Mutants of a minibinder against NatC

The target was the eukaryotic N-terminal methionine N(alpha)-acetyltransferase NatC, or possibly one domain of it: MSQSPITYVPYENEHQLPAIIRLIENDLSEPYSVYTYRYFIHNWPHLCFLAMDKETCVGVIICKLDPHKDRQRGYIAMLAVAKDYRKRAIGSTLVEKAVHAMKKEKADEVVLETEFTNLGALGLYQRLGFIKDKRLYRYYLNGVDAFRLKLFCRTMVKD

The starting binder was: GFKELAQKIKDSEAMQNLKKEEKRLRESGEYTVKKLMHKLQKVLDKLFEKYKATTEQIYKILGVKMNLYQEGDENVSVDDFFEELEKQ

Predicted starting complex, target first:
Amino acid sequence: MSQSPITYVPYENEHQLPAIIRLIENDLSEPYSVYTYRYFIHNWPHLCFLAMDKETCVGVIICKLDPHKDRQRGYIAMLAVAKDYRKRAIGSTLVEKAVHAMKKEKADEVVLETEFTNLGALGLYQRLGFIKDKRLYRYYLNGVDAFRLKLFCRTMVKD
Amino acid sequence: GFKELAQKIKDSEAMQNLKKEEKRLRESGEYTVKKLMHKLQKVLDKLFEKYKATTEQIYKILGVKMNLYQEGDENVSVDDFFEELEKQ
Repeated sequence: MSQSPITYVPYENEHQLPAIIRLIENDLSEPYSVYTYRYFIHNWPHLCFLAMDKETCVGVIICKLDPHKDRQRGYIAMLAVAKDYRKRAIGSTLVEKAVHAMKKEKADEVVLETEFTNLGALGLYQRLGFIKDKRLYRYYLNGVDAFRLKLFCRTMVKD
Repeated sequence: GFKELAQKIKDSEAMQNLKKEEKRLRESGEYTVKKLMHKLQKVLDKLFEKYKATTEQIYKILGVKMNLYQEGDENVSVDDFFEELEKQ
């Protein structure tokens, strides 16, 4: 069957929350509570994007942008794509949209953590210019290390 | 109001047990700020439900928790969390 096009929309209102929460709850590796993701969405709705197959939300990215030391640091808190929709560049597109939005808001860098063995995530982010910043020993409660990945942003003046 | 909720959370059995667990982690050398913040979040999630915290109360409390922790910088305690919460 032909694939329908995926559309990408920003978070705009609470009608979108049930679909977002469903995607989060299906991610068994999730490090944060649903309350924490709702906090991110409440404070940075413009950095949250949904991937839609018609009326069905099939992907989400949730971010924040806060000062960190002497920098403005974007943070990708969650990237989830429904299992049946993987390998269609949806994750990459969501990251690109979120990074673009964070750069418009003067982010100096964007960071995230992922399990050090998650080759799919590592490949996705590295193709988008993220580098391995450090390995975080026993970062997760089950004792698994993480890689922190970092994208260095250019100022808007350079572009 | 918010001060009443904050006091209920501080005095709760779950939070008192978390303080004991923090002490155990520090004494055993297992403490990290990330581990404590994770455990604190689990306790807060339960208490938000138990005390029927409003959305605004939840976000205010979570804002305090998020501002208290900075990556790689802080030796944070449950008592530190409540000191900052009382400033609200």

All structures were computed, and each gain, loss or tie in binding was a prediction rather than a measurement.

The first mutant combined Asp45 to Leu in binder helix 3 with Met66 to Ile in helix 4. Asp45 had hydrogen-bonded to target Ser33 and rested against Tyr35, while Met66 had touched target Tyr39 and Phe40. The pair yielded a looser predicted binder, and the parent stayed. No reliable bound arrangement emerged. Either the lost hydrogen bond or the shorter, branched isoleucine could have been responsible.

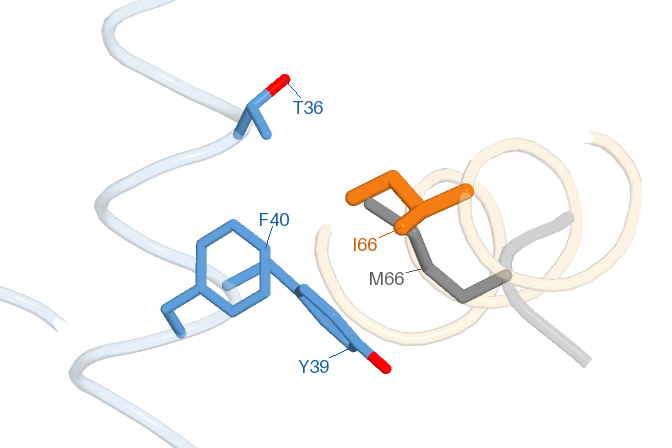
Met66 to Ile, with the old side chain gray, the new one orange, and target Thr36, Tyr39 and Phe40 blue. These views use one predicted model apiece and draw its polar contacts as dashes; a bond that most other predictions lack is treated as absent in the text.

Gly63 to Trp was tried in helix 4, where the glycine had only grazed target Tyr39. Modelled binding dropped sharply, and the binder could not be placed with confidence. There was probably no room for an indole so close to the target.

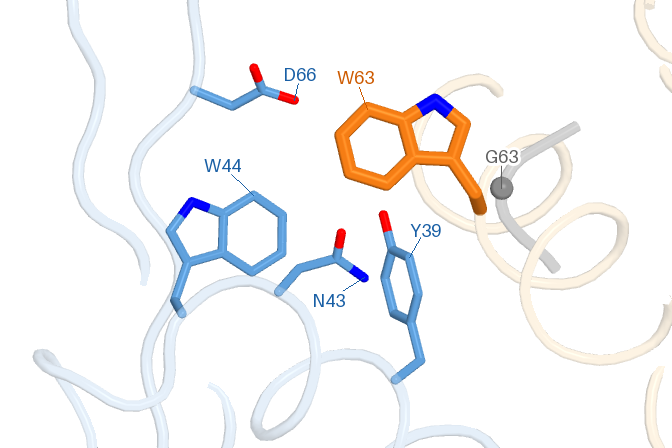
Gly63 to Trp, with target Tyr39, Asn43, Trp44 and Asp66.

Gln41 to Ser and Phe48 to Asp came together in helix 3. Gln41 had hydrogen-bonded to target Ser33, and Phe48 had leaned on target Tyr35. For this pair, predicted binding got much worse, leaving no trustworthy complex. Serine may have been too short to keep the bond, and aspartate a poor partner for an aromatic ring, but the effects were not separated.

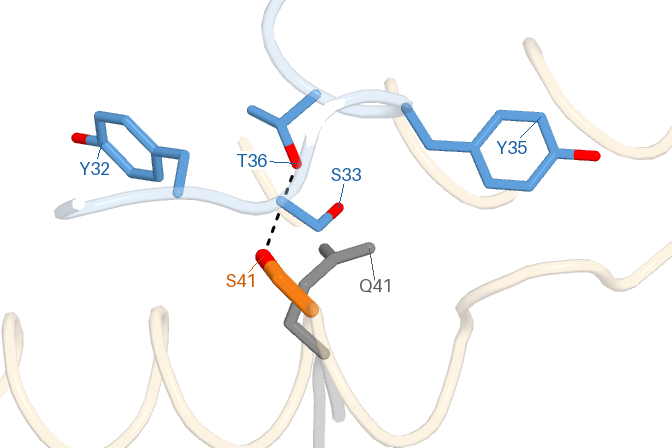
Gln41 to Ser, with target Tyr32, Ser33, Tyr35 and Thr36.

Tyr59 to Phe removed the hydroxyl from a helix 4 ring that lay against target Arg38, Tyr39 and His42. It made predicted binding stronger, and this mutant became the parent. Phenylalanine kept the same neighbours, so the contacts alone did not explain the gain. Perhaps the ring supplied the useful packing, while the hydroxyl was awkward to accommodate.

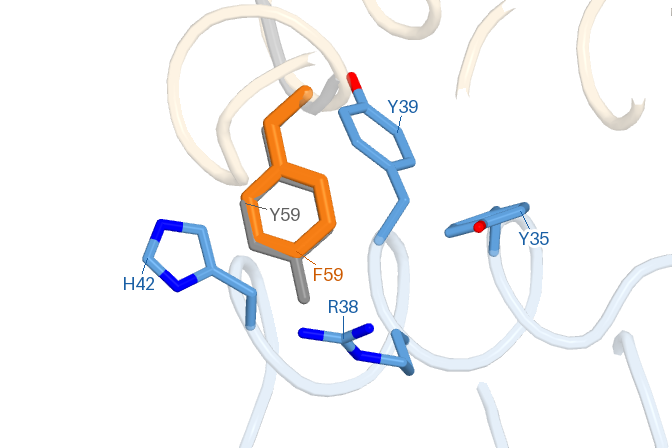
Tyr59 to Phe, with target Tyr35, Arg38, Tyr39 and His42.

Ile58 to Lys changed a helix 4 residue that had sat against target Tyr35. Applied to the new parent, it yielded a far looser predicted binder, with no dependable placement on the target. The likely cost was trading a compact hydrophobic contact for a flexible chain whose charge prefers water.

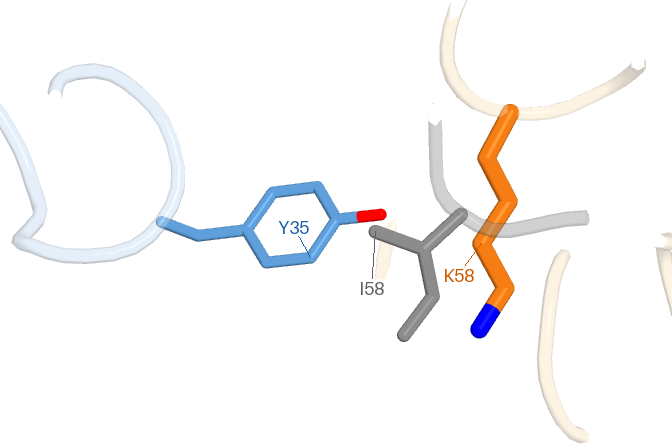
Ile58 to Lys, with target Tyr35.

Phe59 to His was tried next, at the ring touching target Arg38, Tyr39 and His42. Computed binding held about steady, and the parent kept phenylalanine. Histidine still met target Tyr39 and His42, though no longer Arg38. A smaller, more polar ring apparently sufficed, suggesting that flat shape mattered more here than hydrophobicity alone.

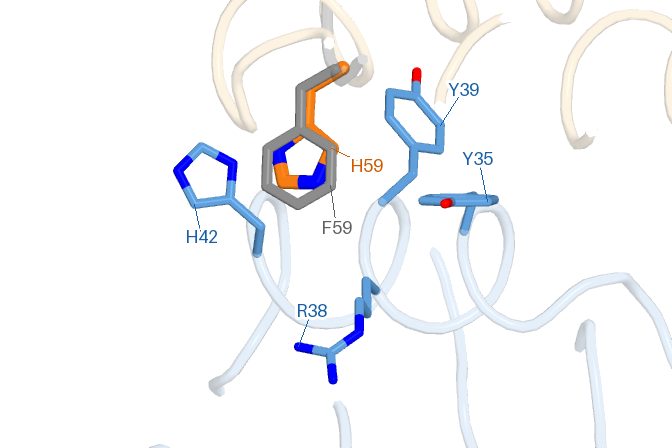
Phe59 to His, with target Tyr35, Arg38, Tyr39 and His42.

Leu62 to Tyr enlarged a helix 4 side chain in contact with target Tyr35 and Tyr39. Here predicted binding got worse, and the bound geometry was uncertain. Leucine probably fitted against those rings in a way that the longer, stiffer tyrosine could not.

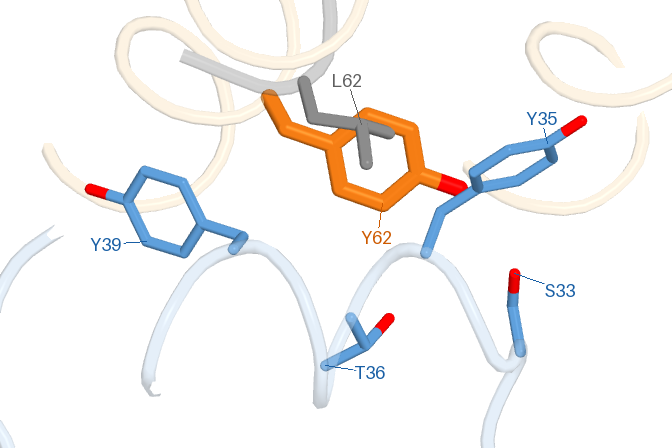
Leu62 to Tyr, with target Ser33, Tyr35, Thr36 and Tyr39.

Thr55 to Asp put a negative charge on helix 4, where threonine had merely brushed target Arg38. The mutation made modelled binding stronger and was carried forward alongside Phe59. Asp55 formed a salt bridge with that arginine, and turning a marginal contact into a charge pair was the likely source of the gain.

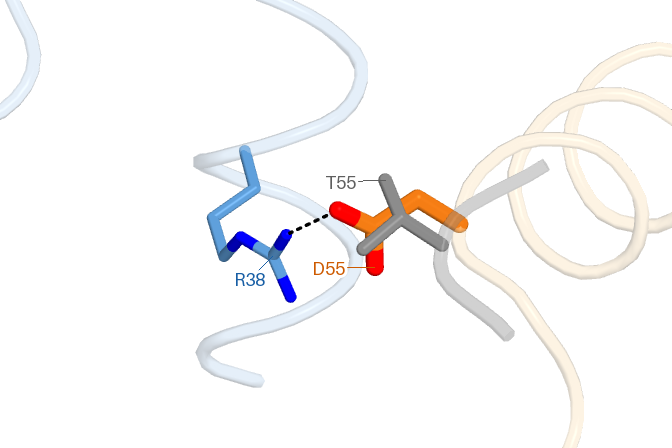
Thr55 to Asp, with target Arg38.

Phe59 to Ile was paired with Glu74 to Arg. Phe59 had contacted target Arg38, Tyr39 and His42, whereas Glu74, in a binder loop, had no lasting partner on the target. Together they yielded a looser predicted binder. Ile59 reached only target His42, and Arg74 remained unengaged, although binder His38 gained packing and a hydrogen bond with target Glu30. Losing the ring's broad surface was a plausible cause, but the charge reversal may also have contributed.

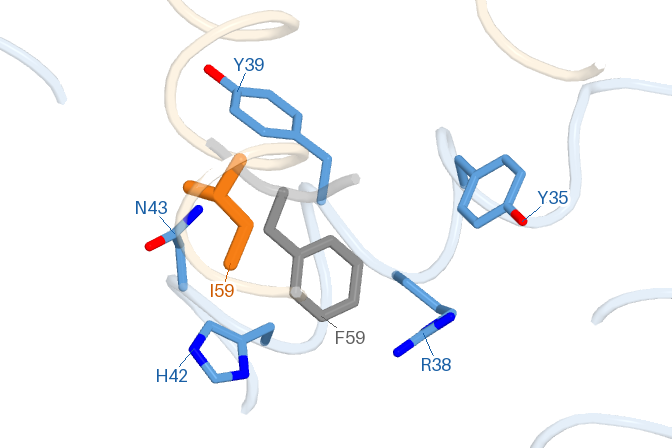
Phe59 to Ile, with target Tyr35, Arg38, Tyr39, His42 and Asn43.

Asp55 to Trp and Phe59 to Ser were tried together, replacing the salt bridge to target Arg38 and the ring against target Arg38, Tyr39 and His42. Binding dropped in the model. Trp55 lay against the arginine, and Ser59 hydrogen-bonded to target Asn43. Binder Lys34 also gained a salt bridge to target Glu30 and contact with Leu141. These additions seemingly did not repay the combined loss of the original charge pair and ring.

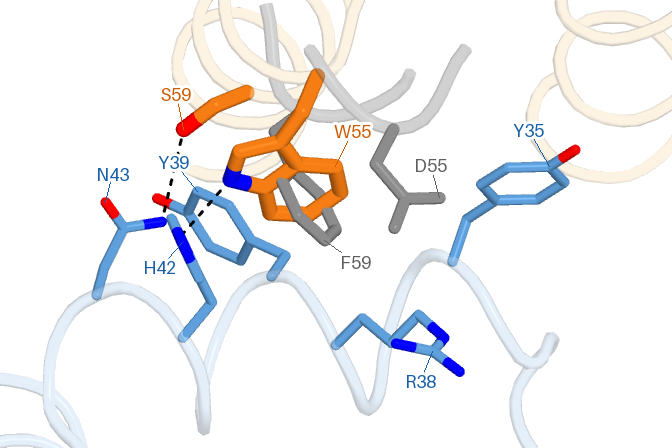
Phe59 to Ser and Asp55 to Trp, with target Tyr35, Arg38, Tyr39, His42 and Asn43.

Tyr31 to Leu and Glu74 to Pro altered two binder loop residues, neither in steady contact with the target. With these, predicted binding got better, and both entered the parent. The new side chains did not engage the target either, but binder Thr32 now packed against target Arg138 and Tyr140 and hydrogen-bonded to the Tyr140 backbone. Leucine may have let its neighbour settle into place, or proline may have stiffened its own loop. Neither mutation was tested alone.

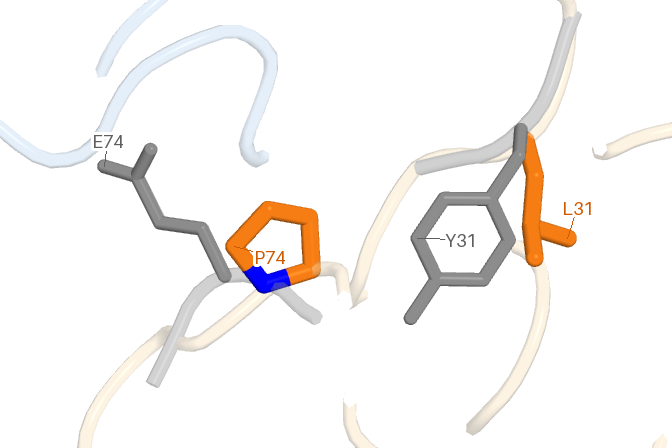
Glu74 to Pro and Tyr31 to Leu, with the old binder laid onto the new pose and no target residue near enough to draw.

Met66 to Glu placed a carboxylate where helix 4 had touched target Tyr39 and Phe40. It made predicted binding much weaker. Glu66 kept only the Tyr39 contact. Farther away, binder Thr32 lost its hold on target Tyr140 and binder Val33 left target Tyr139, while binder Gln41 gained a hydrogen bond to target Thr36. The charge probably suited the aromatic patch poorly, and the distant losses suggested that the binder had shifted.

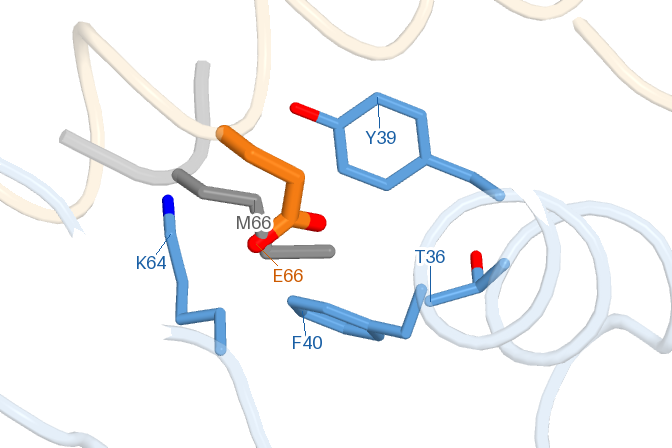
Met66 to Glu, with target Thr36, Tyr39, Phe40 and Lys64.

Phe48 to Asn replaced the helix 3 ring that rested on target Tyr35. It yielded a binder predicted to be looser than the parent. Asn48 made no persistent contact, and binder Glu71 lost its hydrogen bond to target His68, though binder Gln70 gained one to target Lys64. The small amide presumably could not cover the tyrosine as phenylalanine had, consistent with the earlier mutant carrying aspartate here.

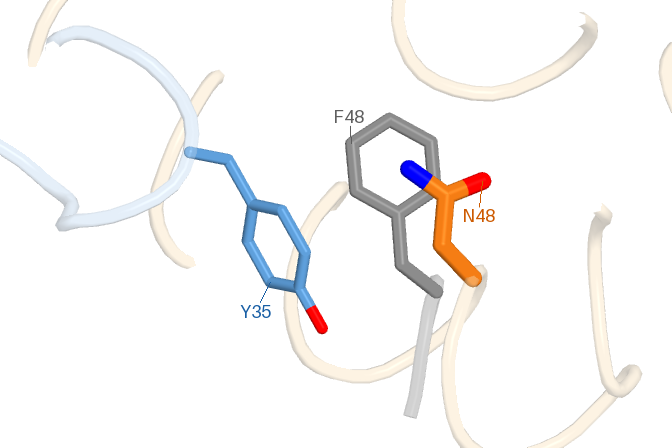
Phe48 to Asn, with target Tyr35.

Glu49 to Arg was tried with Met66 to Arg. In this parent, Glu49 on helix 3 only skimmed target Tyr35, while Met66 lay against target Tyr39 and Phe40. Computed binding fell steeply, and no convincing complex was found. A charge at position 66 was the likelier cause, given the glutamate result, although a contribution from Arg49 could not be excluded.

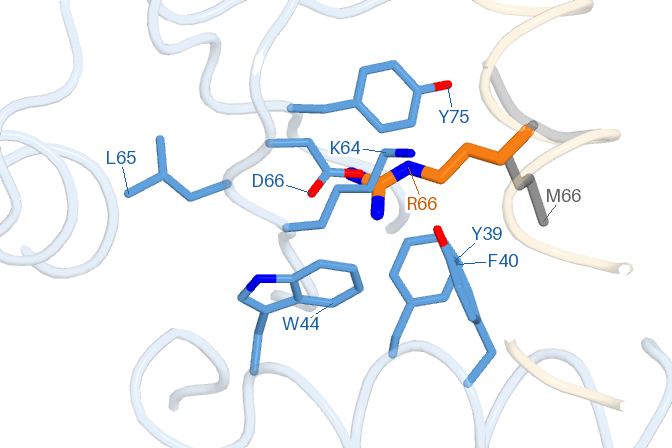
Met66 to Arg, laid onto the parent's pose, with target Tyr39, Phe40, Trp44, Lys64, Leu65, Asp66 and Tyr75.

Glu71 to Ser shortened a binder loop residue that had hydrogen-bonded to target His68 and formed salt bridges with target Arg73 and Lys134. In this case predicted binding got worse, and the parent was retained. Serine found no stable partner, and binder Asn67 lost its hydrogen bond to target Lys64. This basic patch probably called for glutamate's charge and reach.

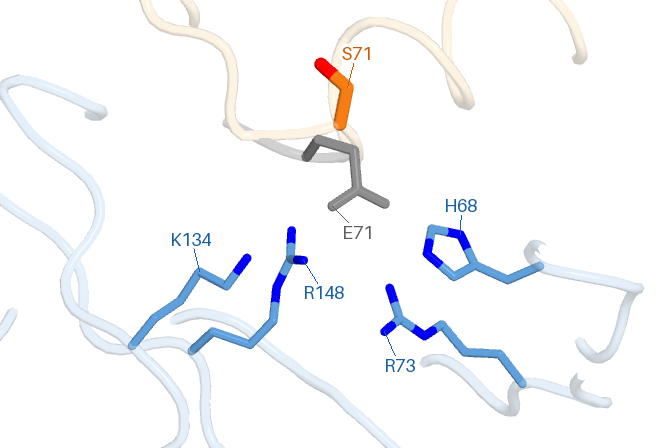
Glu71 to Ser, with target His68, Arg73, Lys134 and Arg148.

The best design overall carried Tyr31 to Leu, Thr55 to Asp, Tyr59 to Phe and Glu74 to Pro. It ranked far above the start in predicted binding, with a confidently modelled interface. Its sequence was: GFKELAQKIKDSEAMQNLKKEEKRLRESGELTVKKLMHKLQKVLDKLFEKYKATDEQIFKILGVKMNLYQEGDPNVSVDDFFEELEKQ

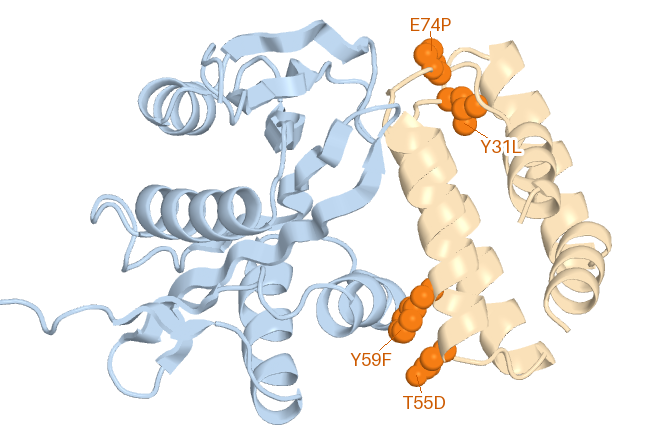
The whole final complex, with the target pale blue, the binder pale orange, and side chains that differ from the start as orange spheres.

The predictions favored an uncharged, largely hydrophobic binder face over target Tyr35, Tyr39 and Phe40, built from Phe48, Ile58, Leu62 and Met66, with glycine preferred to tryptophan at 63. Binder position 59 did best with phenylalanine or histidine against target Tyr39 and His42. Around that face, they favored acidic residues opposite basic ones: Asp55 for target Arg38, and Glu71 for target Arg73 and Lys134.

The best model also kept binder Gln41 and Asp45 beside target Ser33, and laid binder Thr32 through Lys35 along the target loop from Arg138 to Leu141, although these contacts were not tested individually. Binder Leu31 and Pro74 were supported only as a pair. The predictions disfavored charge at binder positions 58 and 66, larger aromatics at 62 and 63, and small polar replacements for Phe48 or Glu71.